# Nanobody mutations against a Paenibacillus GAF domain-containing protein

Target, a GAF domain-containing protein from Paenibacillus: MPLLQSIISQRLESLCHMTSSDFSALAIMDPDGKHVRWRYAYGNRTDRYKQMTLKPGLGPAGVALRTGRPAAWEDRSSSSTDKSPVIPMMVAEQLRCAVAYPIADRDSIRAVLLIARRLPLPYTGSETSHIEDTLPDLLPLLQD

Starting nanobody, numbered sequentially along the chain: EVQLVESGGGLVQAGGSLRLSCVASGINSDLDFMAWYRQPPGNERDWVATIVDDNIDYADSVKGRFTVSRDNAKNTLYLQMNSLEPEDTATYYCWDVLQDIWGQGTLVTVSS

Modelled complex:
Amino acid sequence: MPLLQSIISQRLESLCHMTSSDFSALAIMDPDGKHVRWRYAYGNRTDRYKQMTLKPGLGPAGVALRTGRPAAWEDRSSSSTDKSPVIPMMVAEQLRCAVAYPIADRDSIRAVLLIARRLPLPYTGSETSHIEDTLPDLLPLLQD
Amino acid sequence: EVQLVESGGGLVQAGGSLRLSCVASGINSDLDFMAWYRQPPGNERDWVATIVDDNIDYADSVKGRFTVSRDNAKNTLYLQMNSLEPEDTATYYCWDVLQDIWGQGTLVTVSS
């Protein structure tokens, strides 16, 4: 708990600095292979993430989990669409834009990384270009 | 664990009002992070409103007509619906977002 959590938290902090993000979180596949839960966060305002399960297809992290591909998202509340689903993490942490990255071991998704901002400033390619290169470094930390 | 029971649905004429209740019970049955959804006949569930602590957000289609409130002493979430339109016809559900628990729903029918 203490050493592993500290290492992952430092990695999440570094990812925020690298991408000019306010928030980052890591959802991890449970040992049963059925549930993906938010286990780590940096920049969180509350501990509500600890109670959240990542639902496939819900929000950028859910899309990344379902498709195995990165997914971008932005808050379109000013665009007047009533069909937008509530995304628990975005509401709980007042997030306005985000990108999610699946973390796979071979063909099996083990985790999903979320980076996000509280300002409506979508990510550019230059801000995120190195993220996929750093994701494999997280896999050894997730083996436990 | 948490159980949610909606009530207050019924038949009402256009322009009328209804107040829905969502009573929560069981362990961890607080109302910190709740939402109202509705499912029109033959359609998917649509978001209506979300309450997180003191912050309440509404879908554009209901802003100014619907009001969320809660009574923590009664462990009850309310949806006050005014100026109802036939398009508001739906089964209304409350959702405990953190526990991921849905109520069984209450039917609202708005006649023209």

All structures and binding effects here are model predictions, and experiments might show otherwise.

## Step 1. D32Y, D53W, V97M and L98N

In CDR1, D32 grazed target R48, with which D53 in CDR2 formed a salt bridge. In CDR3, V97 rested on target P88, and L98 on target R48 and M52. For predicted binding, this set was highly detrimental. No reliable pose emerged, possibly because both negative charges near the arginine were gone.

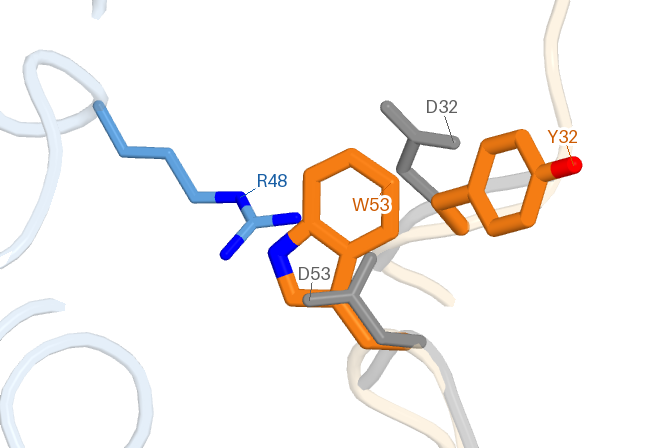
D53W and D32Y near target R48, overlaid on the earlier pose, with old side chains gray, new ones orange and target residues blue. Each close-up shows one of several predicted models, with close polar atoms joined by dashes; only those that persist from model to model count as bonds in the text.

## Step 2. S29A and V52S

S29 in CDR1 had no lasting contact, while V52 in CDR2 brushed target R48 and V91. Once both mutations were introduced, the predicted interaction weakened. The binder's placement became uncertain, which such marginal contacts did little to explain.

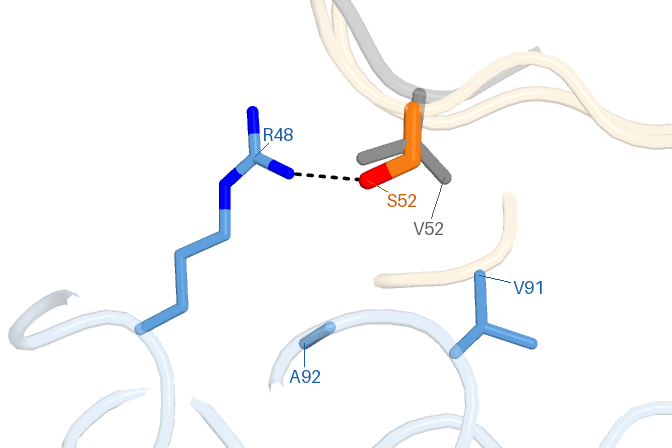
V52S with target R48, V91 and A92.

## Step 3. F33L, V52E, W95L and L98I

F33 in CDR1 lay against the target's helical P88, V91 and A92, and W95 in CDR3 against its loop residue V86. V52 and L98 both bordered target R48. This variant was a weaker predicted binder than the current lead, still the starting design. It lacked a dependable pose, perhaps through reduced cover of V86 or a charge placed near nonpolar V91.

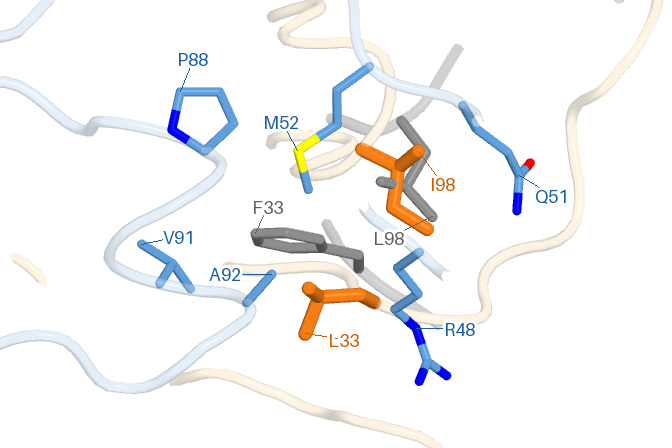
F33L and L98I with target R48, M52, P88 and V91.

## Step 4. L98K and D100P

In CDR3, L98 leaned on target R48 and M52, and D100 paired with target K55. As far as modelled binding went, the pair was very harmful. The complex could not be placed with confidence. Adding a positive charge and removing a negative one probably suited this basic surface poorly, and proline may have constrained the loop.

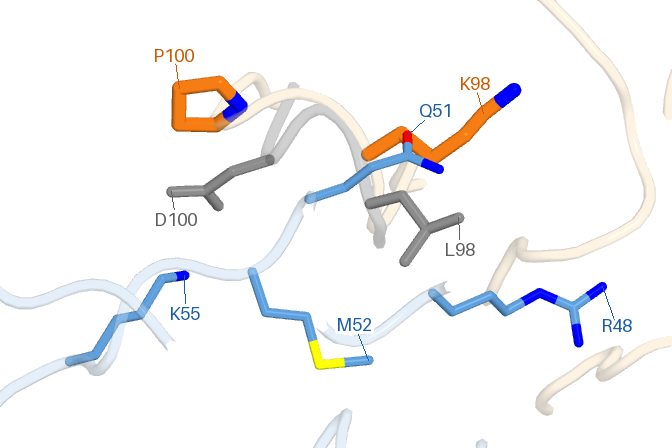
L98K and D100P, overlaid on the earlier pose, with target R48, M52 and K55.

## Step 5. V52A, I56P, V97I and Q99G

V52 skimmed target R48 and V91, and I56 in CDR2 had no regular partner. V97 sat on target P88, and Q99 in CDR3 just reached target Q51. With these mutations, the predicted interaction persisted about unaltered, and the current lead was retained.

I97 kept the P88 contact, suggesting room for an extra methylene. A52 still brushed V91, P56 and G99 made no stable contacts, and binder F33 additionally met target R48 and M52.

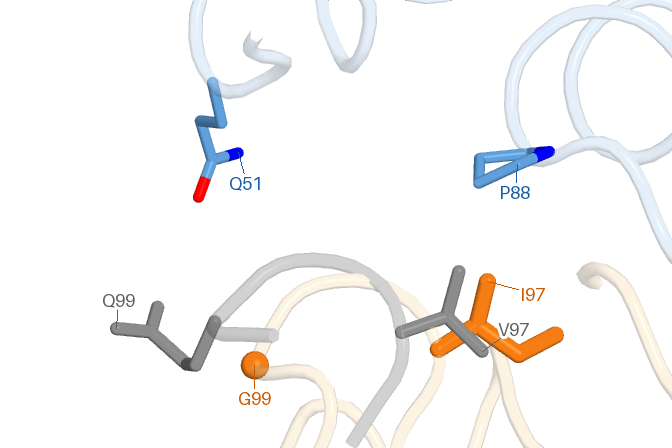
V97I and Q99G with target P88 and Q51.

## Step 6. N28G, S29A, L31V and V52L

N28, S29 and L31, all in CDR1, had no consistent target contact, and V52 lightly touched target R48 and V91. The variant was predicted to bind far more weakly than the current lead. No clear binding mode remained. The longer leucine may have crowded position 52, although altered CDR1 shape was also possible.

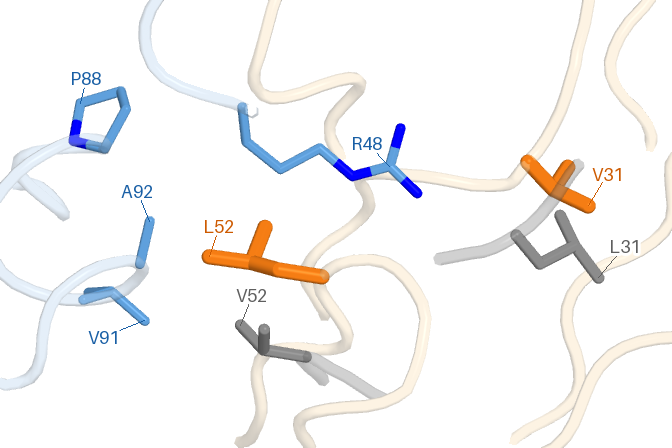
V52L and L31V with target R48, P88 and V91.

## Step 7. F33Y and V52W

F33 covered target P88, V91 and A92, and V52 lay at the edge of the same patch. For computed binding, enlarging both was strongly detrimental. The pose was unresolved, plausibly because a hydroxyl and an indole ring could not both fit beside V91.

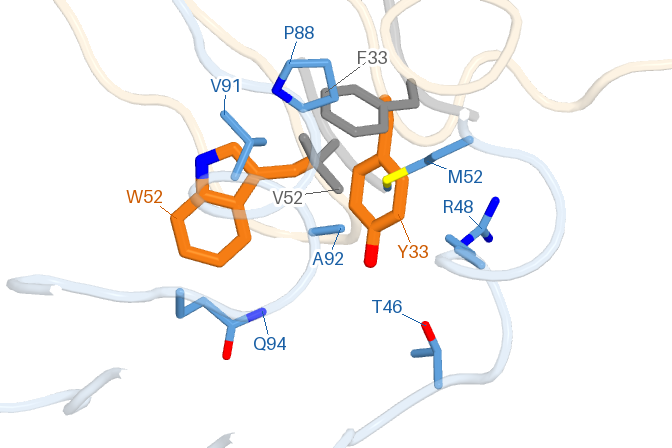
F33Y and V52W with target R48, P88, V91 and A92.

## Step 8. F33N, V52F, A59L and W95Y

F33 and V52 faced target V91, A59 in CDR2 contacted target D82, and W95 rested on target V86. Once these mutations were made, the modelled interaction weakened sharply. No trustworthy pose was found. Bulk at position 52 was again a suspect, as was a polar amide facing a nonpolar patch.

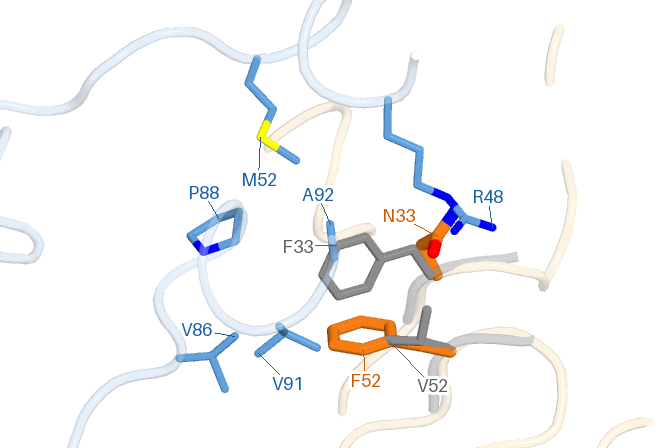
F33N and V52F, overlaid on the earlier pose, with target R48, P88 and V91.

## Step 9. F33T and T50V

F33 lay over target P88, V91 and A92, while T50 in CDR2 grazed target V86 and V91. This variant was a weaker predicted binder than the current lead.

The nanobody adopted a different pose, with T33 hydrogen-bonded to target Q10 and V50 against target L3, L4 and I7. Exchanging polar and nonpolar character at these positions may have favored the target's N-terminal segment over the original site.

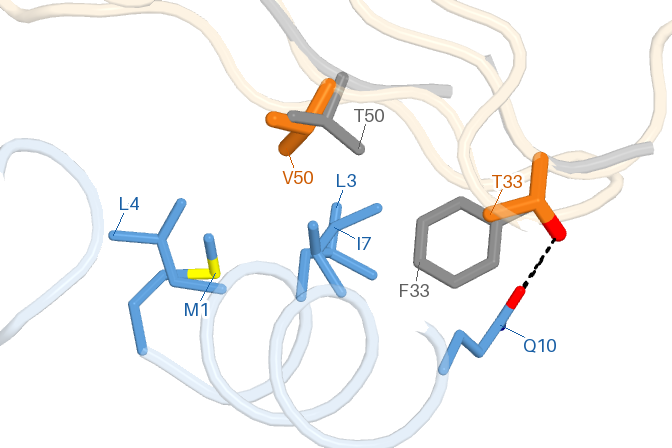
F33T and T50V with target L3, L4, I7 and Q10, the old binder overlaid on the new pose.

## Step 10. L98I and D100E

L98 contacted target R48 and M52, and D100 formed the salt bridge to target K55. In terms of predicted binding, these conservative mutations were highly detrimental. The binder had no well-defined position. Charge and hydrophobicity were preserved, so side-chain geometry, such as glutamate's extra reach, may have mattered.

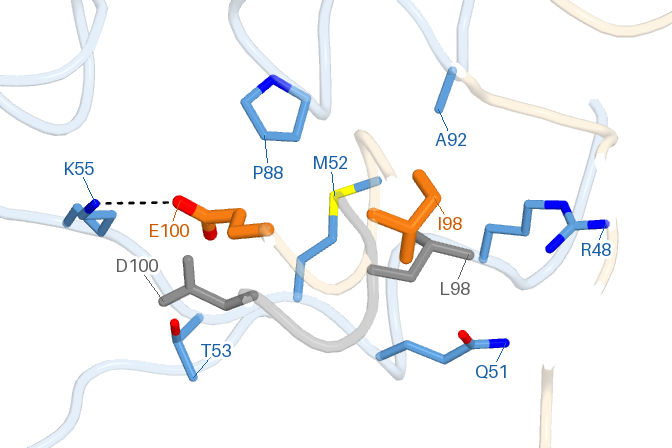
L98I and D100E with target R48, M52 and K55.

## Step 11. F33V and Q99K

F33 packed against target P88, V91 and A92, and Q99 only brushed target Q51. With both mutations in place, the predicted interaction strengthened, and the variant became the current lead.

V33 now lay against target R48, K99 hydrogen-bonded to target Q51, and binder D32 gained a salt bridge with R48. The compact valine may have let CDR1 settle closer to the arginine, although its effect was not separated from that of K99.

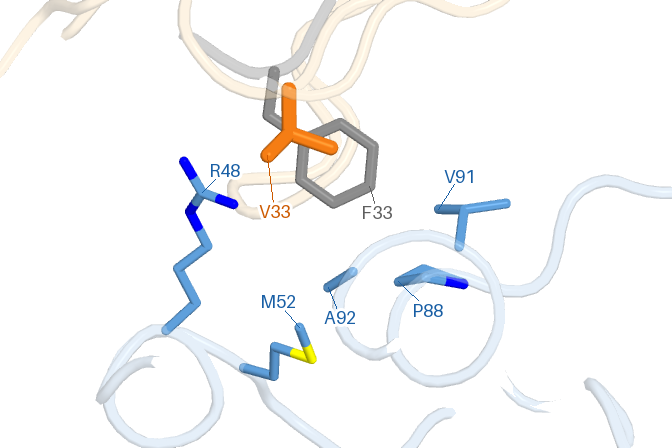
F33V with target R48, P88, V91 and A92.

## Step 12. N55Y and L98I

N55 in CDR2 had no persistent contact, whereas L98 now touched target R48, Q51 and M52. The variant was a far stronger predicted binder than the current lead and replaced it.

I98 kept the same three partners and Y55 acquired none, so the contacts did not explain the gain. L98I had also appeared in the losing variants of steps 3 and 10, suggesting that the accompanying mutations mattered.

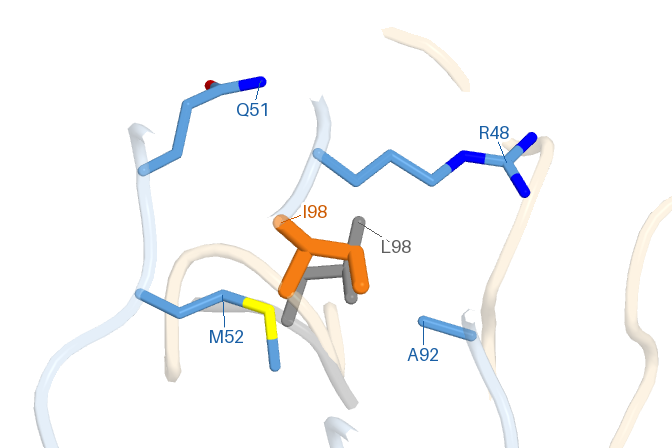
L98I with target R48, Q51 and M52.

## Step 13. S29A and I56L

Neither S29 in CDR1 nor I56 in CDR2 regularly touched the target. For modelled binding, the pair was roughly neutral, and the current lead stood. The replacements also stayed off the interface. Binder D100 lost its packing against target K55, at no evident cost.

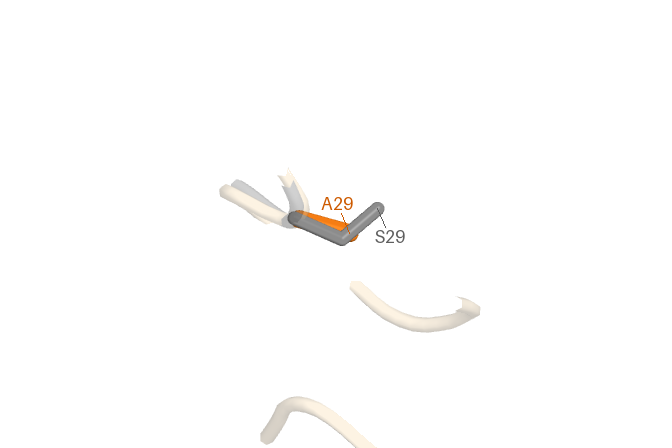
S29A, with no target residue close enough to be drawn.

## Step 14. T50N, W95L, I98T and D100E

T50 skimmed target V86, W95 covered target V86 and P88, I98 met target R48, Q51 and M52, and D100 paired with target K55. Once these mutations were introduced, the computed interaction weakened.

The pose shifted, leaving L95 on V86 alone and T98 only grazing R48, M52 and A92. Binder W47 left V86, and K99 lost its bond to Q51. E100 retained the salt bridge and reached P88, N50 met target V91, and binder D46 paired with target K83. These and other new contacts apparently could not offset the reduced nonpolar packing in CDR3.

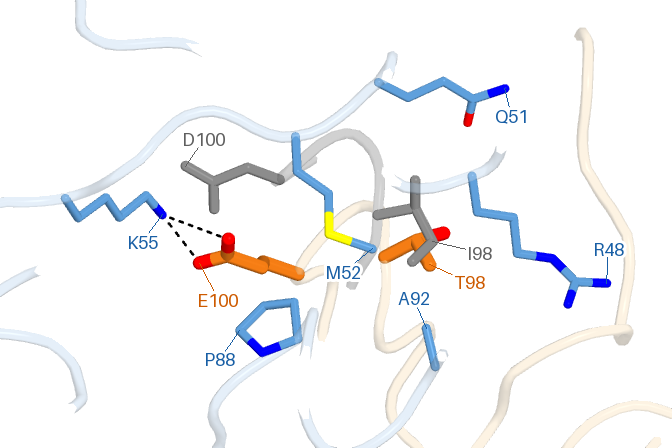
I98T and D100E with target R48, M52, K55 and P88.

## Step 15. N28G, L31V, V52A and A59K

N28, L31 and, by now, A59 had no stable contacts, while V52 brushed target V91 and Q94. This variant was a stronger predicted binder than the current lead, and all four mutations were carried forward.

A52 just reached V91, the other three stayed clear of the target, and binder K99 lost its hydrogen bond to target Q51. The contacts thus offered no explanation. N28G and L31V had accompanied V52L in step 6, so the contrast was consistent with limited room at position 52, though the backgrounds differed.

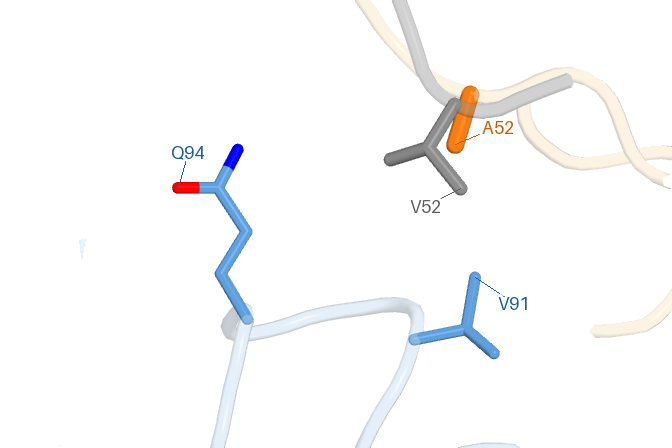
V52A with target V91 and Q94.

## Step 16. D32A and V97F

D32 formed a salt bridge with target R48, and V97 rested on target P88. As far as predicted binding went, the pair was severely detrimental and was not kept.

A32 only grazed R48, while F97 spread across target V86, P88 and V91. Binder W47 lost V86 and W95 lost P88, although Y55 reached target Q94 and K99 regained Q51. The likely costs were the missing charge pair and a ring that displaced its neighbors.

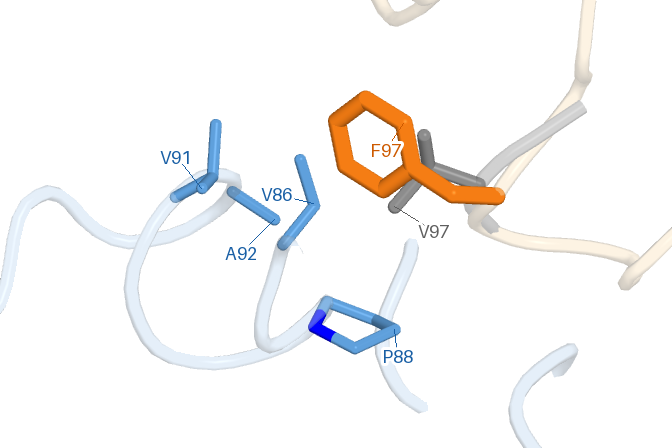
V97F with target V86, P88 and V91.

## The resulting design and the target's preferences

The best design came from step 15 and carried N28G, L31V, F33V, V52A, N55Y, A59K, L98I and Q99K. It had a confidently modelled interface and was predicted to bind far better than the starting nanobody.

Final sequence: EVQLVESGGGLVQAGGSLRLSCVASGIGSDVDVMAWYRQPPGNERDWVATIADDYIDYKDSVKGRFTVSRDNAKNTLYLQMNSLEPEDTATYYCWDVIKDIWGQGTLVTVSS

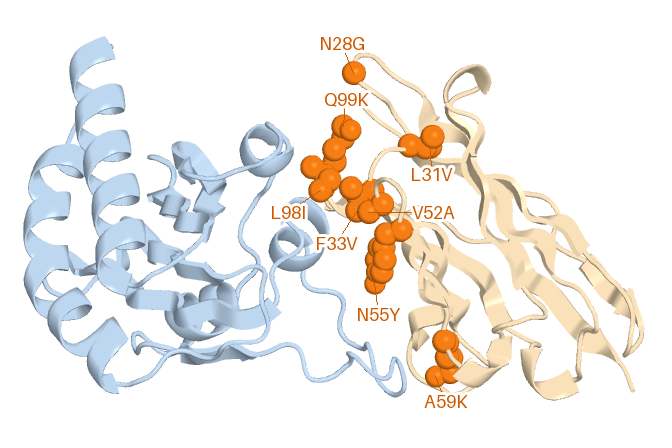
The final complex, with the target pale blue, the binder pale orange and side chains that differ from the start as orange spheres.

The predictions favored acidic partners for the target's basic residues: binder D32 and D53 around R48, with D53 also hydrogen-bonding to Q94, and binder D100 opposite K55. They also favored nonpolar packing, with framework W47 and CDR3 W95 on target V86, W95 and V97 on target P88, V33 on target R48, and I98 on target R48 and M52. Compact aliphatic side chains suited binder positions 33, 52 and 97, whereas the bond from K99 to target Q51 appeared dispensable.

The predictions disfavored variants that replaced any of those three aspartates, even with glutamate at 100, or that replaced W95. The same held for bulky or polar residues at 52, polar residues at 33 or 98, and methionine or phenylalanine at 97. Because every mutation was tested alongside others, these preferences remained inferences from combinations.